# Mutating a nanobody against a Rhodospirillales DUF3303 protein

An aspartate on a helix of the target, a DUF3303 domain-containing protein from Rhodospirillales, sits amid the hydrogen bonds made by the CDR3 loop of a 118-residue nanobody. All structures and binding outcomes described here come from prediction, and none has been measured.

Target sequence: MKNYIATHSFFSEKLKADCFEAIGSMSEGEIASSMTGERAICQMTWHDGGIGMEMVCWWKAESPDAIIDQLGDMNSFFTTESKELDQTIDFNAMRG

Starting nanobody: QVQLVETGGGLVQPGGSLKLSCAASGSTSSIFAMGWYRQAPGKQRELVATMFSDGGTYSEDSVKGRFTISRDNAKNTVYLQMNSLKPEDTAVYYCNAARPSAGGRSYWGQGTQVTVSS

The predicted pose of the binder on its target:
Amino acid sequence: MKNYIATHSFFSEKLKADCFEAIGSMSEGEIASSMTGERAICQMTWHDGGIGMEMVCWWKAESPDAIIDQLGDMNSFFTTESKELDQTIDFNAMRG
Amino acid sequence: QVQLVETGGGLVQPGGSLKLSCAASGSTSSIFAMGWYRQAPGKQRELVATMFSDGGTYSEDSVKGRFTISRDNAKNTVYLQMNSLKPEDTAVYYCNAARPSAGGRSYWGQGTQVTVSS
């Protein structure tokens, strides 16, 4: 699996609100399961609490297509662009 | 469960037109968004256009003014009218149908090839 940063751009303010409402109706286990597949596993999502029109995710995935496939119904709320990043610097490991 | 069948792909000269169709069957009442992605060789799949259940649409900037998405609600079918086709529009075009949910899988067609070459 490779590392990707995926940027999700909402189609509209209404669809952004609908997205957060849909996520808010799910348990933590349901959210985790929806973001965990054989070909793509979301590691973290960063967002600003709905102020802006973007969310950023770190994925471990086989390809950008695998991320789109795993997102599934979430693709009705936003577009996604993924960028592969193959180098990692872990400052926490460096701090000891 | 939803099945999607794409038709209308083919070979066309630059400047030509094609109309793609995507017919949905099965449990279609919950579908919120139906639209088109495309994938050129060696590139990631990109969203081209989508139609929402309220009639709203989205089109990516590179196809605005050239491609028009439309819908026949009675047939659960969306269409992509592609005009002024360019070689860079060459791709497999995939239909996608999604619900207004966060946890479900969306549905994909098998794709239809569009080739624009002189």

Numbering is sequential along each chain rather than by an antibody scheme, and all mutations are in the nanobody. The aspartate is target Asp73, initially engaged by nanobody Arg99, Ser101 and Gly104. Nearby, nanobody Phe32, Leu47, Phe52 and Tyr58 cover a hydrophobic patch formed by target Phe11 and Leu15, while framework Gln39 and Arg45 meet target Asp65 and Asp69. Each step starts from the best design so far and is compared with it.

## Step 1: Y58S and R105K

Combining Y58S in CDR2 with R105K in CDR3 is predicted to destabilize the complex greatly. Originally, Tyr58 lies against target Phe11 and Thr79, and Arg105 hydrogen-bonds to the backbone of target Gln70. The variant has no reliable placement, so the loss cannot be assigned to either mutation, and both are dropped.

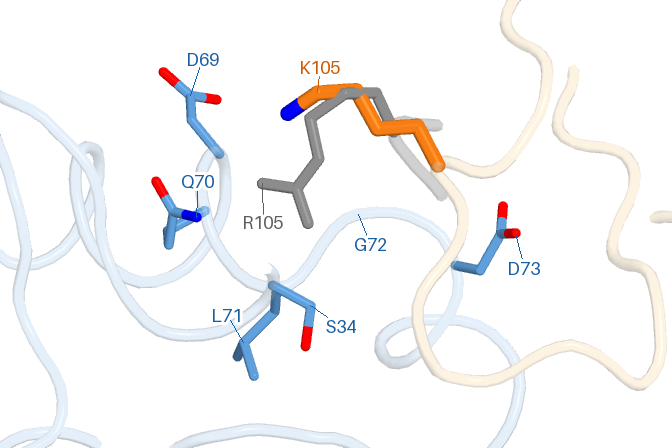
R105K near target Gln70, Gly72 and Asp73, with the old side chain in gray, the new one in orange and target residues in blue. Each close-up shows one of several predicted models, with close polar atoms joined by dashes; a bond that most other predictions lack is treated as absent in the text.

## Step 2: R105H

R105H alone leaves the modelled interaction about as strong. Histidine gives up the bond to target Gln70 and only grazes Asp69, Gly72 and Asp73, suggesting that the bond contributes little. Arg105 stays.

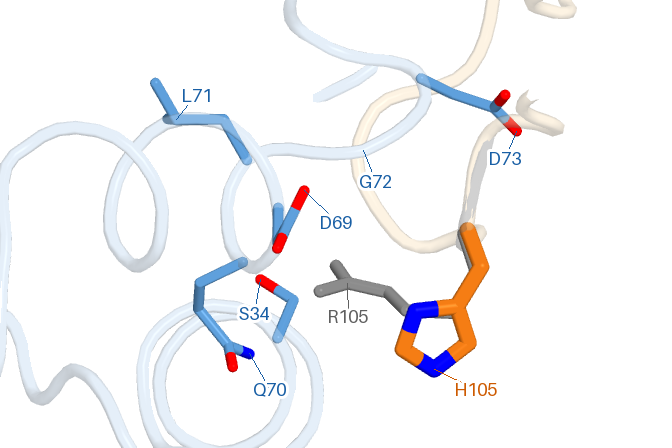
R105H beside target Asp69, Gln70, Gly72 and Asp73.

## Step 3: Y58V

The Y58V variant underperforms in silico. Valine still touches target Phe11 but no longer reaches Thr79. Elsewhere, nanobody Arg99 loses its backbone bond to target Ser76, while nanobody Phe32 gains contact there. The broad ring probably covers this surface better, and Tyr58 is retained.

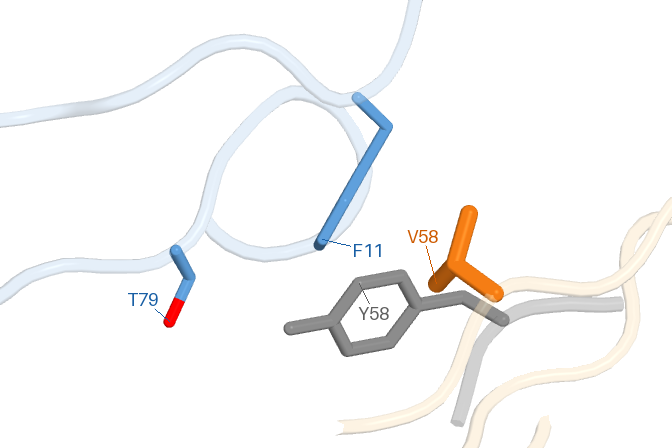
Y58V with target Phe11 and Thr79.

## Step 4: A98N

With A98N in CDR3, the modelled interaction gets stronger. Alanine hardly reaches target Asp73 and Ser76, whereas asparagine rests against both and against Asn75, plausibly because a compact amide suits these polar neighbours. Nanobody Ser106 also gains a hydrogen bond to the backbone of target Gly72, and framework Tyr37 meets target Ile68, although nanobody Ala102 leaves target Ile23. A98N is carried forward.

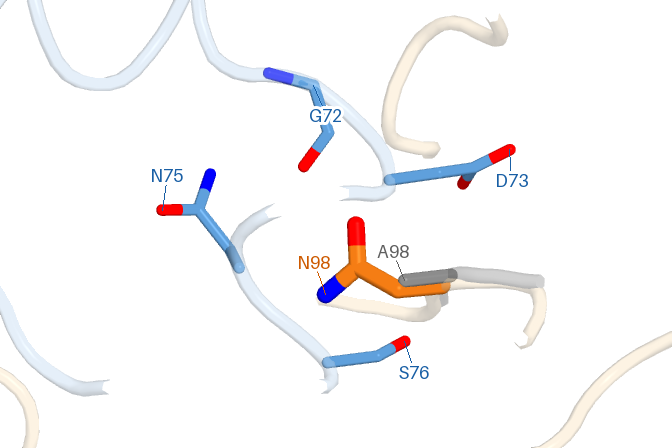
A98N among target Gly72, Asp73, Asn75 and Ser76.

## Step 5: F52L and N98I

F52L in CDR2, together with N98I, underperforms by a wide margin in silico. The pair removes a ring from target Phe11 and Leu15 and puts a branched hydrocarbon where the amide meets target Asp73, Asn75 and Ser76. Either could be disruptive, but the variant's placement is too uncertain to tell. Neither is kept.

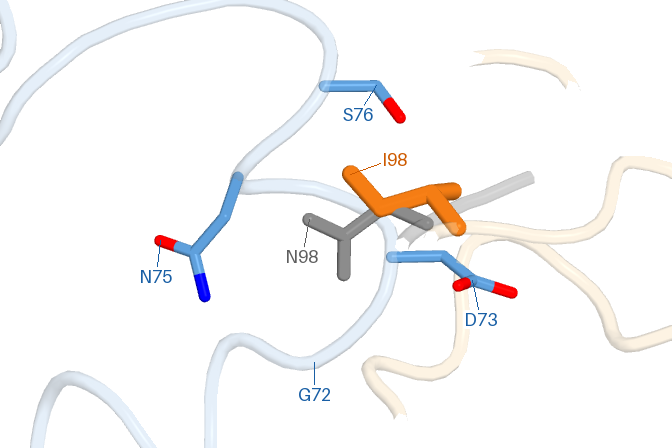
N98I laid onto the earlier design's pose, with target Asp73, Asn75 and Ser76.

## Step 6: S101V and G104A

The CDR3 pair S101V and G104A is predicted to destabilize the complex severely. Both original residues hydrogen-bond to target Asp73, Gly104 through its backbone. Valine lacks serine's hydroxyl, and alanine restricts backbone geometry more than glycine does. With no dependable model of the complex, these remain possible causes only. The pair is discarded.

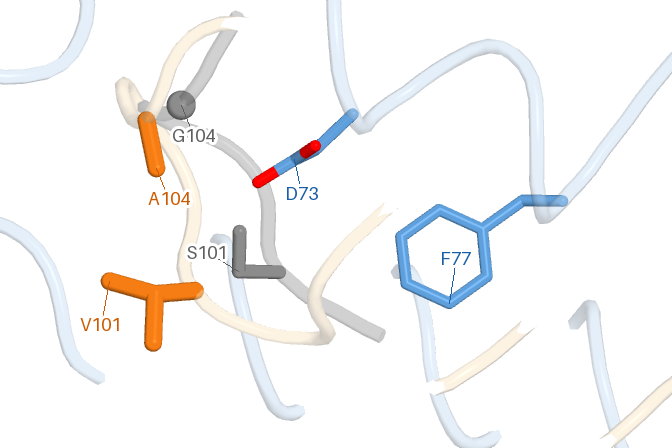
S101V and G104A near target Asp73 and Phe77.

## Step 7: P100K

P100K in CDR3 outperforms the best design so far in silico. Proline only brushes target Ser76 and Phe77. Lysine extends along Phe77 and Asp18 and forms a salt bridge with the latter, though it also approaches the like charge of target Lys14. Its longer reach may explain the gain, which comes despite nanobody Tyr37 leaving target Ile68. P100K is carried forward.

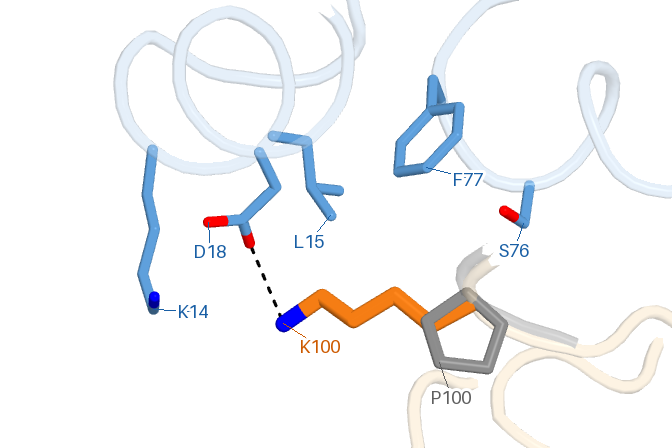
P100K with target Lys14, Asp18 and Phe77.

## Step 8: S101D and R105K

When S101D accompanies R105K, the modelled interaction gets much weaker. Ser101 bonds to target Asp73 beforehand, while Arg105 by now only skims Gly72 and Asp73. Neither replacement holds a lasting contact, the nanobody shifts, and its Phe32 and Ala33 leave target Ser76. Repulsion between Asp101 and target Asp73 is plausible but is not tested alone. Both mutations are dropped.

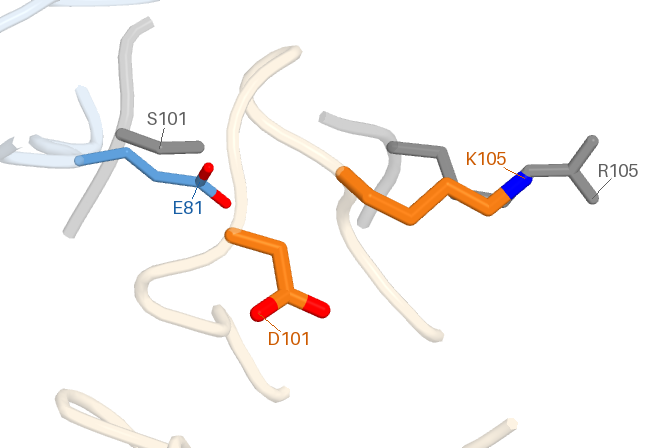
S101D and R105K, with the old binder laid onto the new pose and target Glu81 drawn.

## Step 9: A102V and S106G

Together, A102V and S106G in CDR3 are predicted to stabilize the complex. Ala102 touches target Ala22 and Met26, whereas valine nestles against Met26 and Met74, a good match for its greater hydrophobic bulk. Glycine at 106 gives up serine's bond to target Gly72 and makes only glancing contact with Gly72 and Asp73. Their separate contributions are unknown, and both are carried forward.

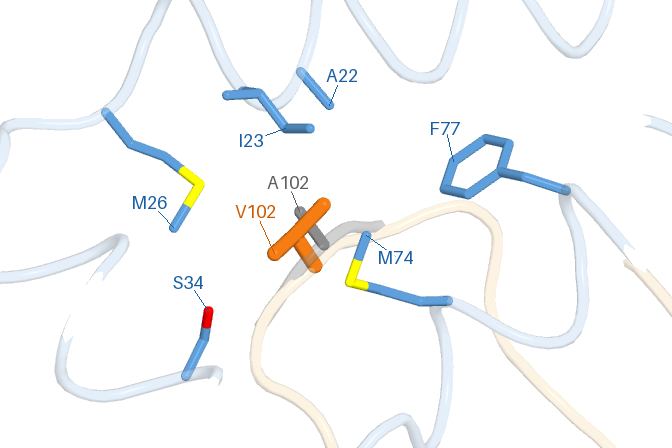
A102V among target Ala22, Met26 and Met74.

## Step 10: F32D

F32D in CDR1 makes the modelled interaction far weaker. Phenylalanine lies against target Leu15 and Ser76, while aspartate scarcely reaches Leu15. A short, charged side chain is probably poor cover for leucine, and new contacts from nanobody Asn98 to target Ser76 and nanobody Arg105 to target Gln70 do not compensate. Phe32 stays.

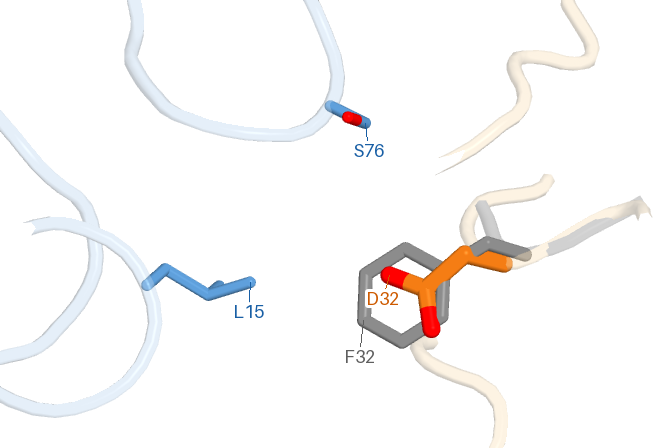
F32D beside target Leu15 and Ser76.

## Step 11: G106E

The G106E variant underperforms heavily in silico. Glycine sits lightly by target Gly72 and Asp73, and glutamate finds no consistent partner. Nanobody Ala33, Gln44 and Asn98 also lose contacts with target Ser76, Ser82 and Asp73, respectively. Extra bulk or negative charge near this acidic surface may be responsible. Gly106 is retained.

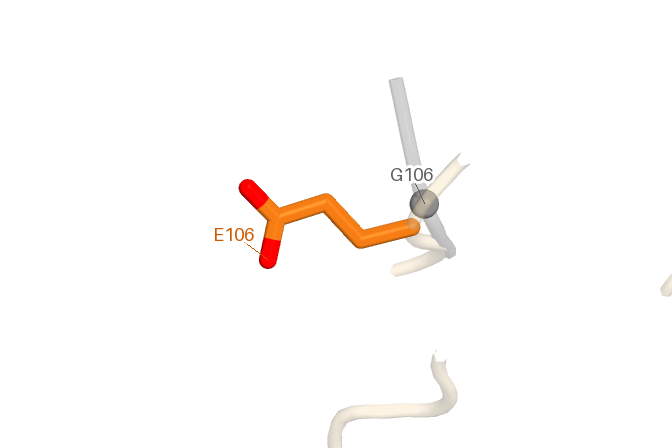
G106E, with the old binder laid onto the new pose and no target residue close enough to draw.

## Step 12: A33T

A33T in CDR1 performs about equally in silico. Threonine rests on target Ser76 as alanine does, so a little extra volume seems tolerated. Added contacts from nanobody Tyr58 to target Thr79 and nanobody Asn98 to Ser76 bring no clear benefit, and Ala33 stays.

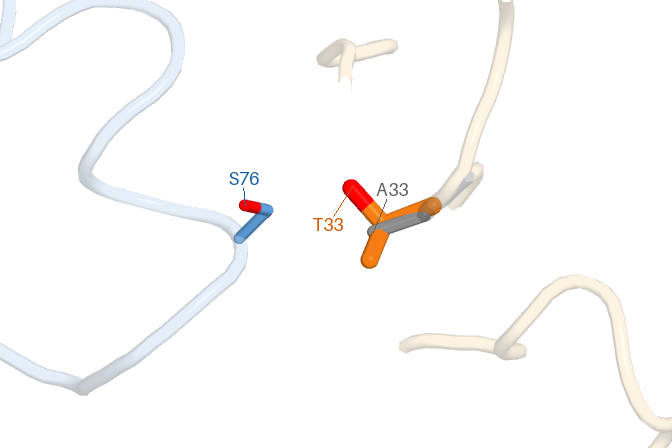
A33T against target Ser76.

## Step 13: G103N

With G103N in CDR3, predicted stability is essentially unchanged. Glycine grazes target Ser34, whereas asparagine leans on Met26, and neighbouring nanobody Val102 picks up target Ala22 and Ile23. The contacts do not explain the lack of gain. The mutation is not adopted.

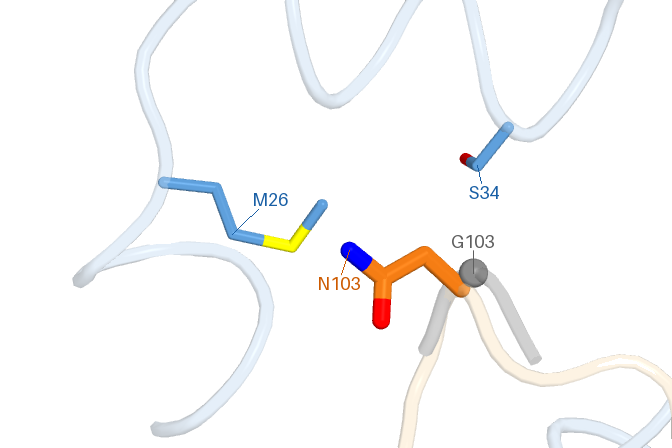
G103N near target Met26 and Ser34.

## Step 14: N98H and R99Y

N98H with R99Y in CDR3 is predicted to destabilize the complex markedly. His98 keeps asparagine's contact with target Asp73, touches Asn75 and bonds to the Gly72 backbone. Tyr99 preserves the backbone bonds to target Asp73 and Ser76 but cannot reproduce arginine's salt bridge to Asp73. That loss is a likely contributor, though not isolated, and nanobody Ala33 and Gln44 also lose contacts. Neither mutation is kept.

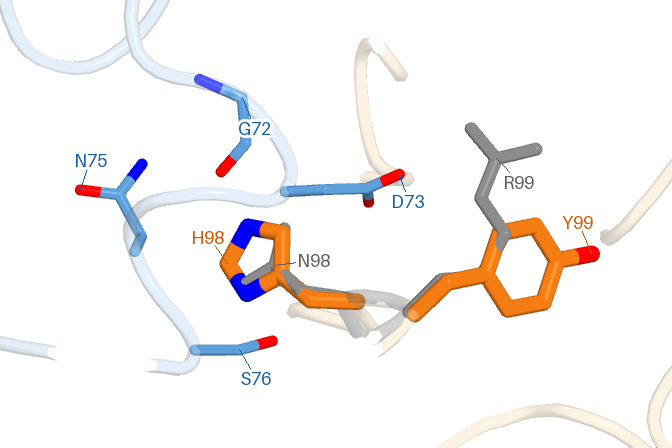
N98H and R99Y with target Gly72, Asp73, Asn75 and Ser76.

## Step 15: G104N

G104N neither strengthens nor weakens the modelled interaction appreciably. The backbone-to-backbone bond with target Asp73 persists, so glycine is not essential for it. This shifts suspicion in step 6 toward S101V, although asparagine adopts glycine-like conformations more readily than alanine does. Gly104 stays.

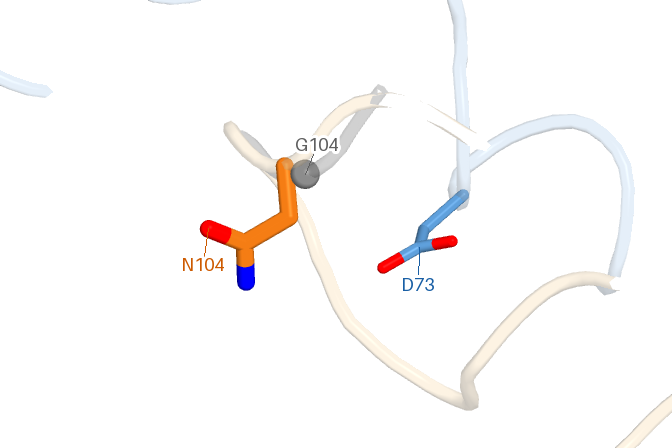
G104N next to target Asp73.

## Step 16: K100T

The modelled interaction gets weaker with K100T. Threonine still touches target Phe77 but loses both the packing and the salt bridge with Asp18, and nanobody Phe32 leaves target Ser76. The side chain appears too short to span the site, so Lys100 is retained.

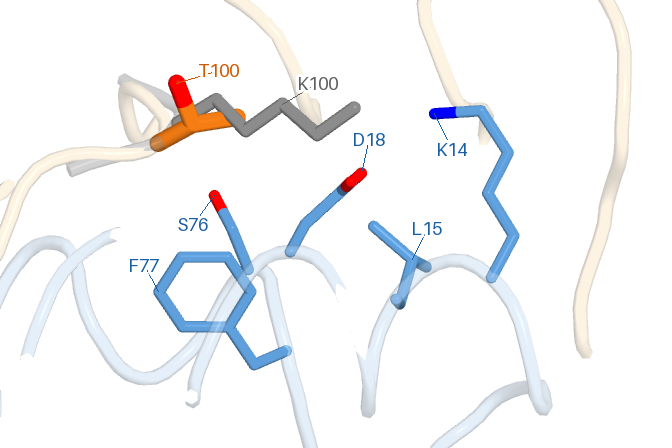
K100T with target Lys14, Asp18 and Phe77.

## Step 17: K100E

The charge reversal K100E performs on a par with the best design so far in silico. Glutamate lies along target Asp18 and Phe77 as lysine does, but has no salt bridge and faces a like charge at Asp18 instead of Lys14. Taken with proline and threonine, this suggests that reach matters more here than the sign of the charge. Lys100 stays.

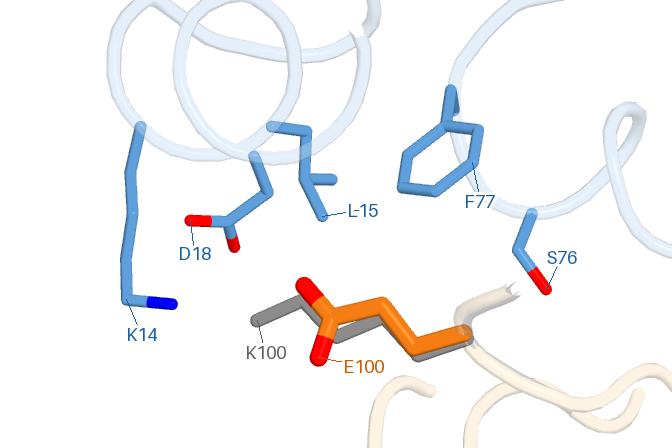
K100E among target Lys14, Asp18 and Phe77.

## Step 18: S101T

S101T leaves predicted stability much as it is. Threonine maintains the hydrogen bond to target Asp73. Since it resembles valine in shape, the hydroxyl may be what is missing in step 6. Ser101 is kept.

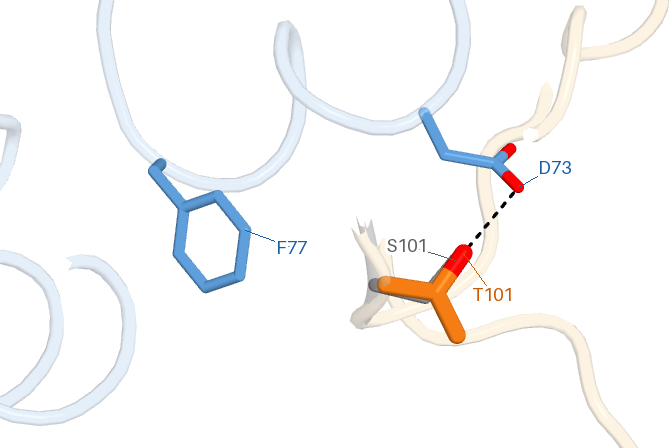
S101T beside target Asp73 and Phe77.

## Step 19: A33L and N98L

The double mutant A33L and N98L underperforms sharply in silico. Ala33 and Asn98 touch target Ser76 and Asp73, respectively, but neither leucine keeps a stable contact. The nanobody moves, and its Lys100 loses packing against target Asp18. Hydrophobic bulk may fit this polar stretch poorly, though the two effects cannot be separated. Both are discarded.

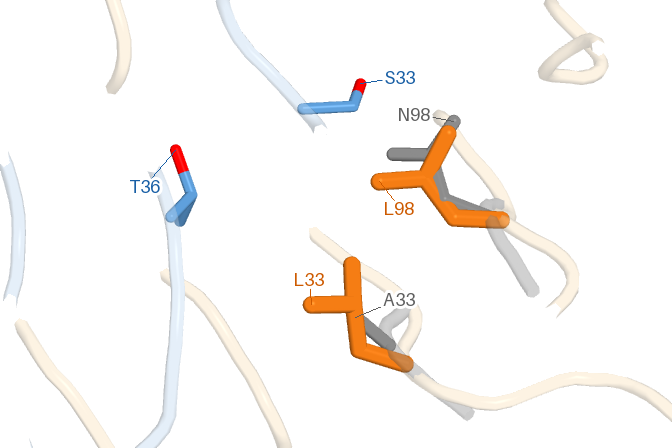
A33L and N98L, with the old binder laid onto the new pose and target Ser33 and Thr36 drawn.

## The resulting design

The overall best design comes from step 9 and carries A98N, P100K, A102V and S106G, all in CDR3. It far outperforms the starting nanobody in silico, and its interface is predicted with confidence.

Final nanobody: QVQLVETGGGLVQPGGSLKLSCAASGSTSSIFAMGWYRQAPGKQRELVATMFSDGGTYSEDSVKGRFTISRDNAKNTVYLQMNSLKPEDTAVYYCNANRKSVGGRGYWGQGTQVTVSS

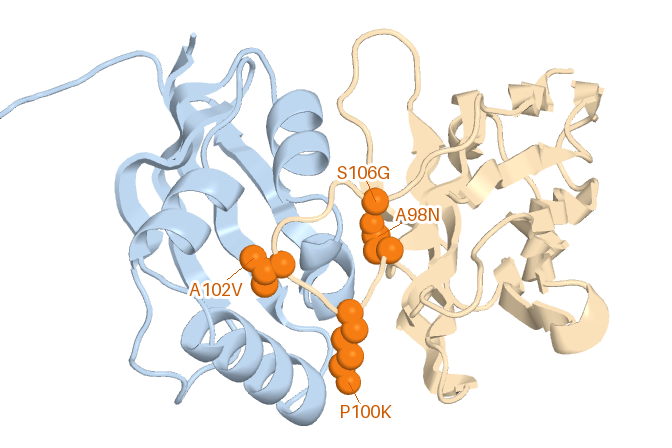
The whole final complex, with the target in pale blue, the binder in pale orange and side chains that differ from the start as orange spheres.

## What the target wants from a binder

The predictions favor a CDR3 organized around target Asp73, with a compact amide at nanobody position 98, arginine at 99, a small hydroxyl side chain at 101 and a backbone bond from 104. Position 100 does best with a long side chain reaching target Asp18 and Phe77, and either charge serves. Valine at 102, against target Met26 and Met74, is favored in combination with glycine at 106.

Aromatic residues at nanobody positions 32, 52 and 58 cover target Phe11 and Leu15, with direct support from single mutations at 32 and 58. Framework Gln39 and Arg45 meet target Asp65 and Asp69, and framework Leu47 and Trp108 touch target Phe11 and Ile68, but their importance is untested. Positions 33, 103, 104 and 105 each accept a substitution without predicted gain.

The predictions argue against aspartate at 32, valine at 58, short side chains at 100 and glutamate at 106. With less certainty, because these occur only in paired mutations, they also disfavor leucine at 33 or 52, larger or hydrophobic residues at 98, lysine at 105, and the loss of the charge at 99 or the hydroxyl at 101.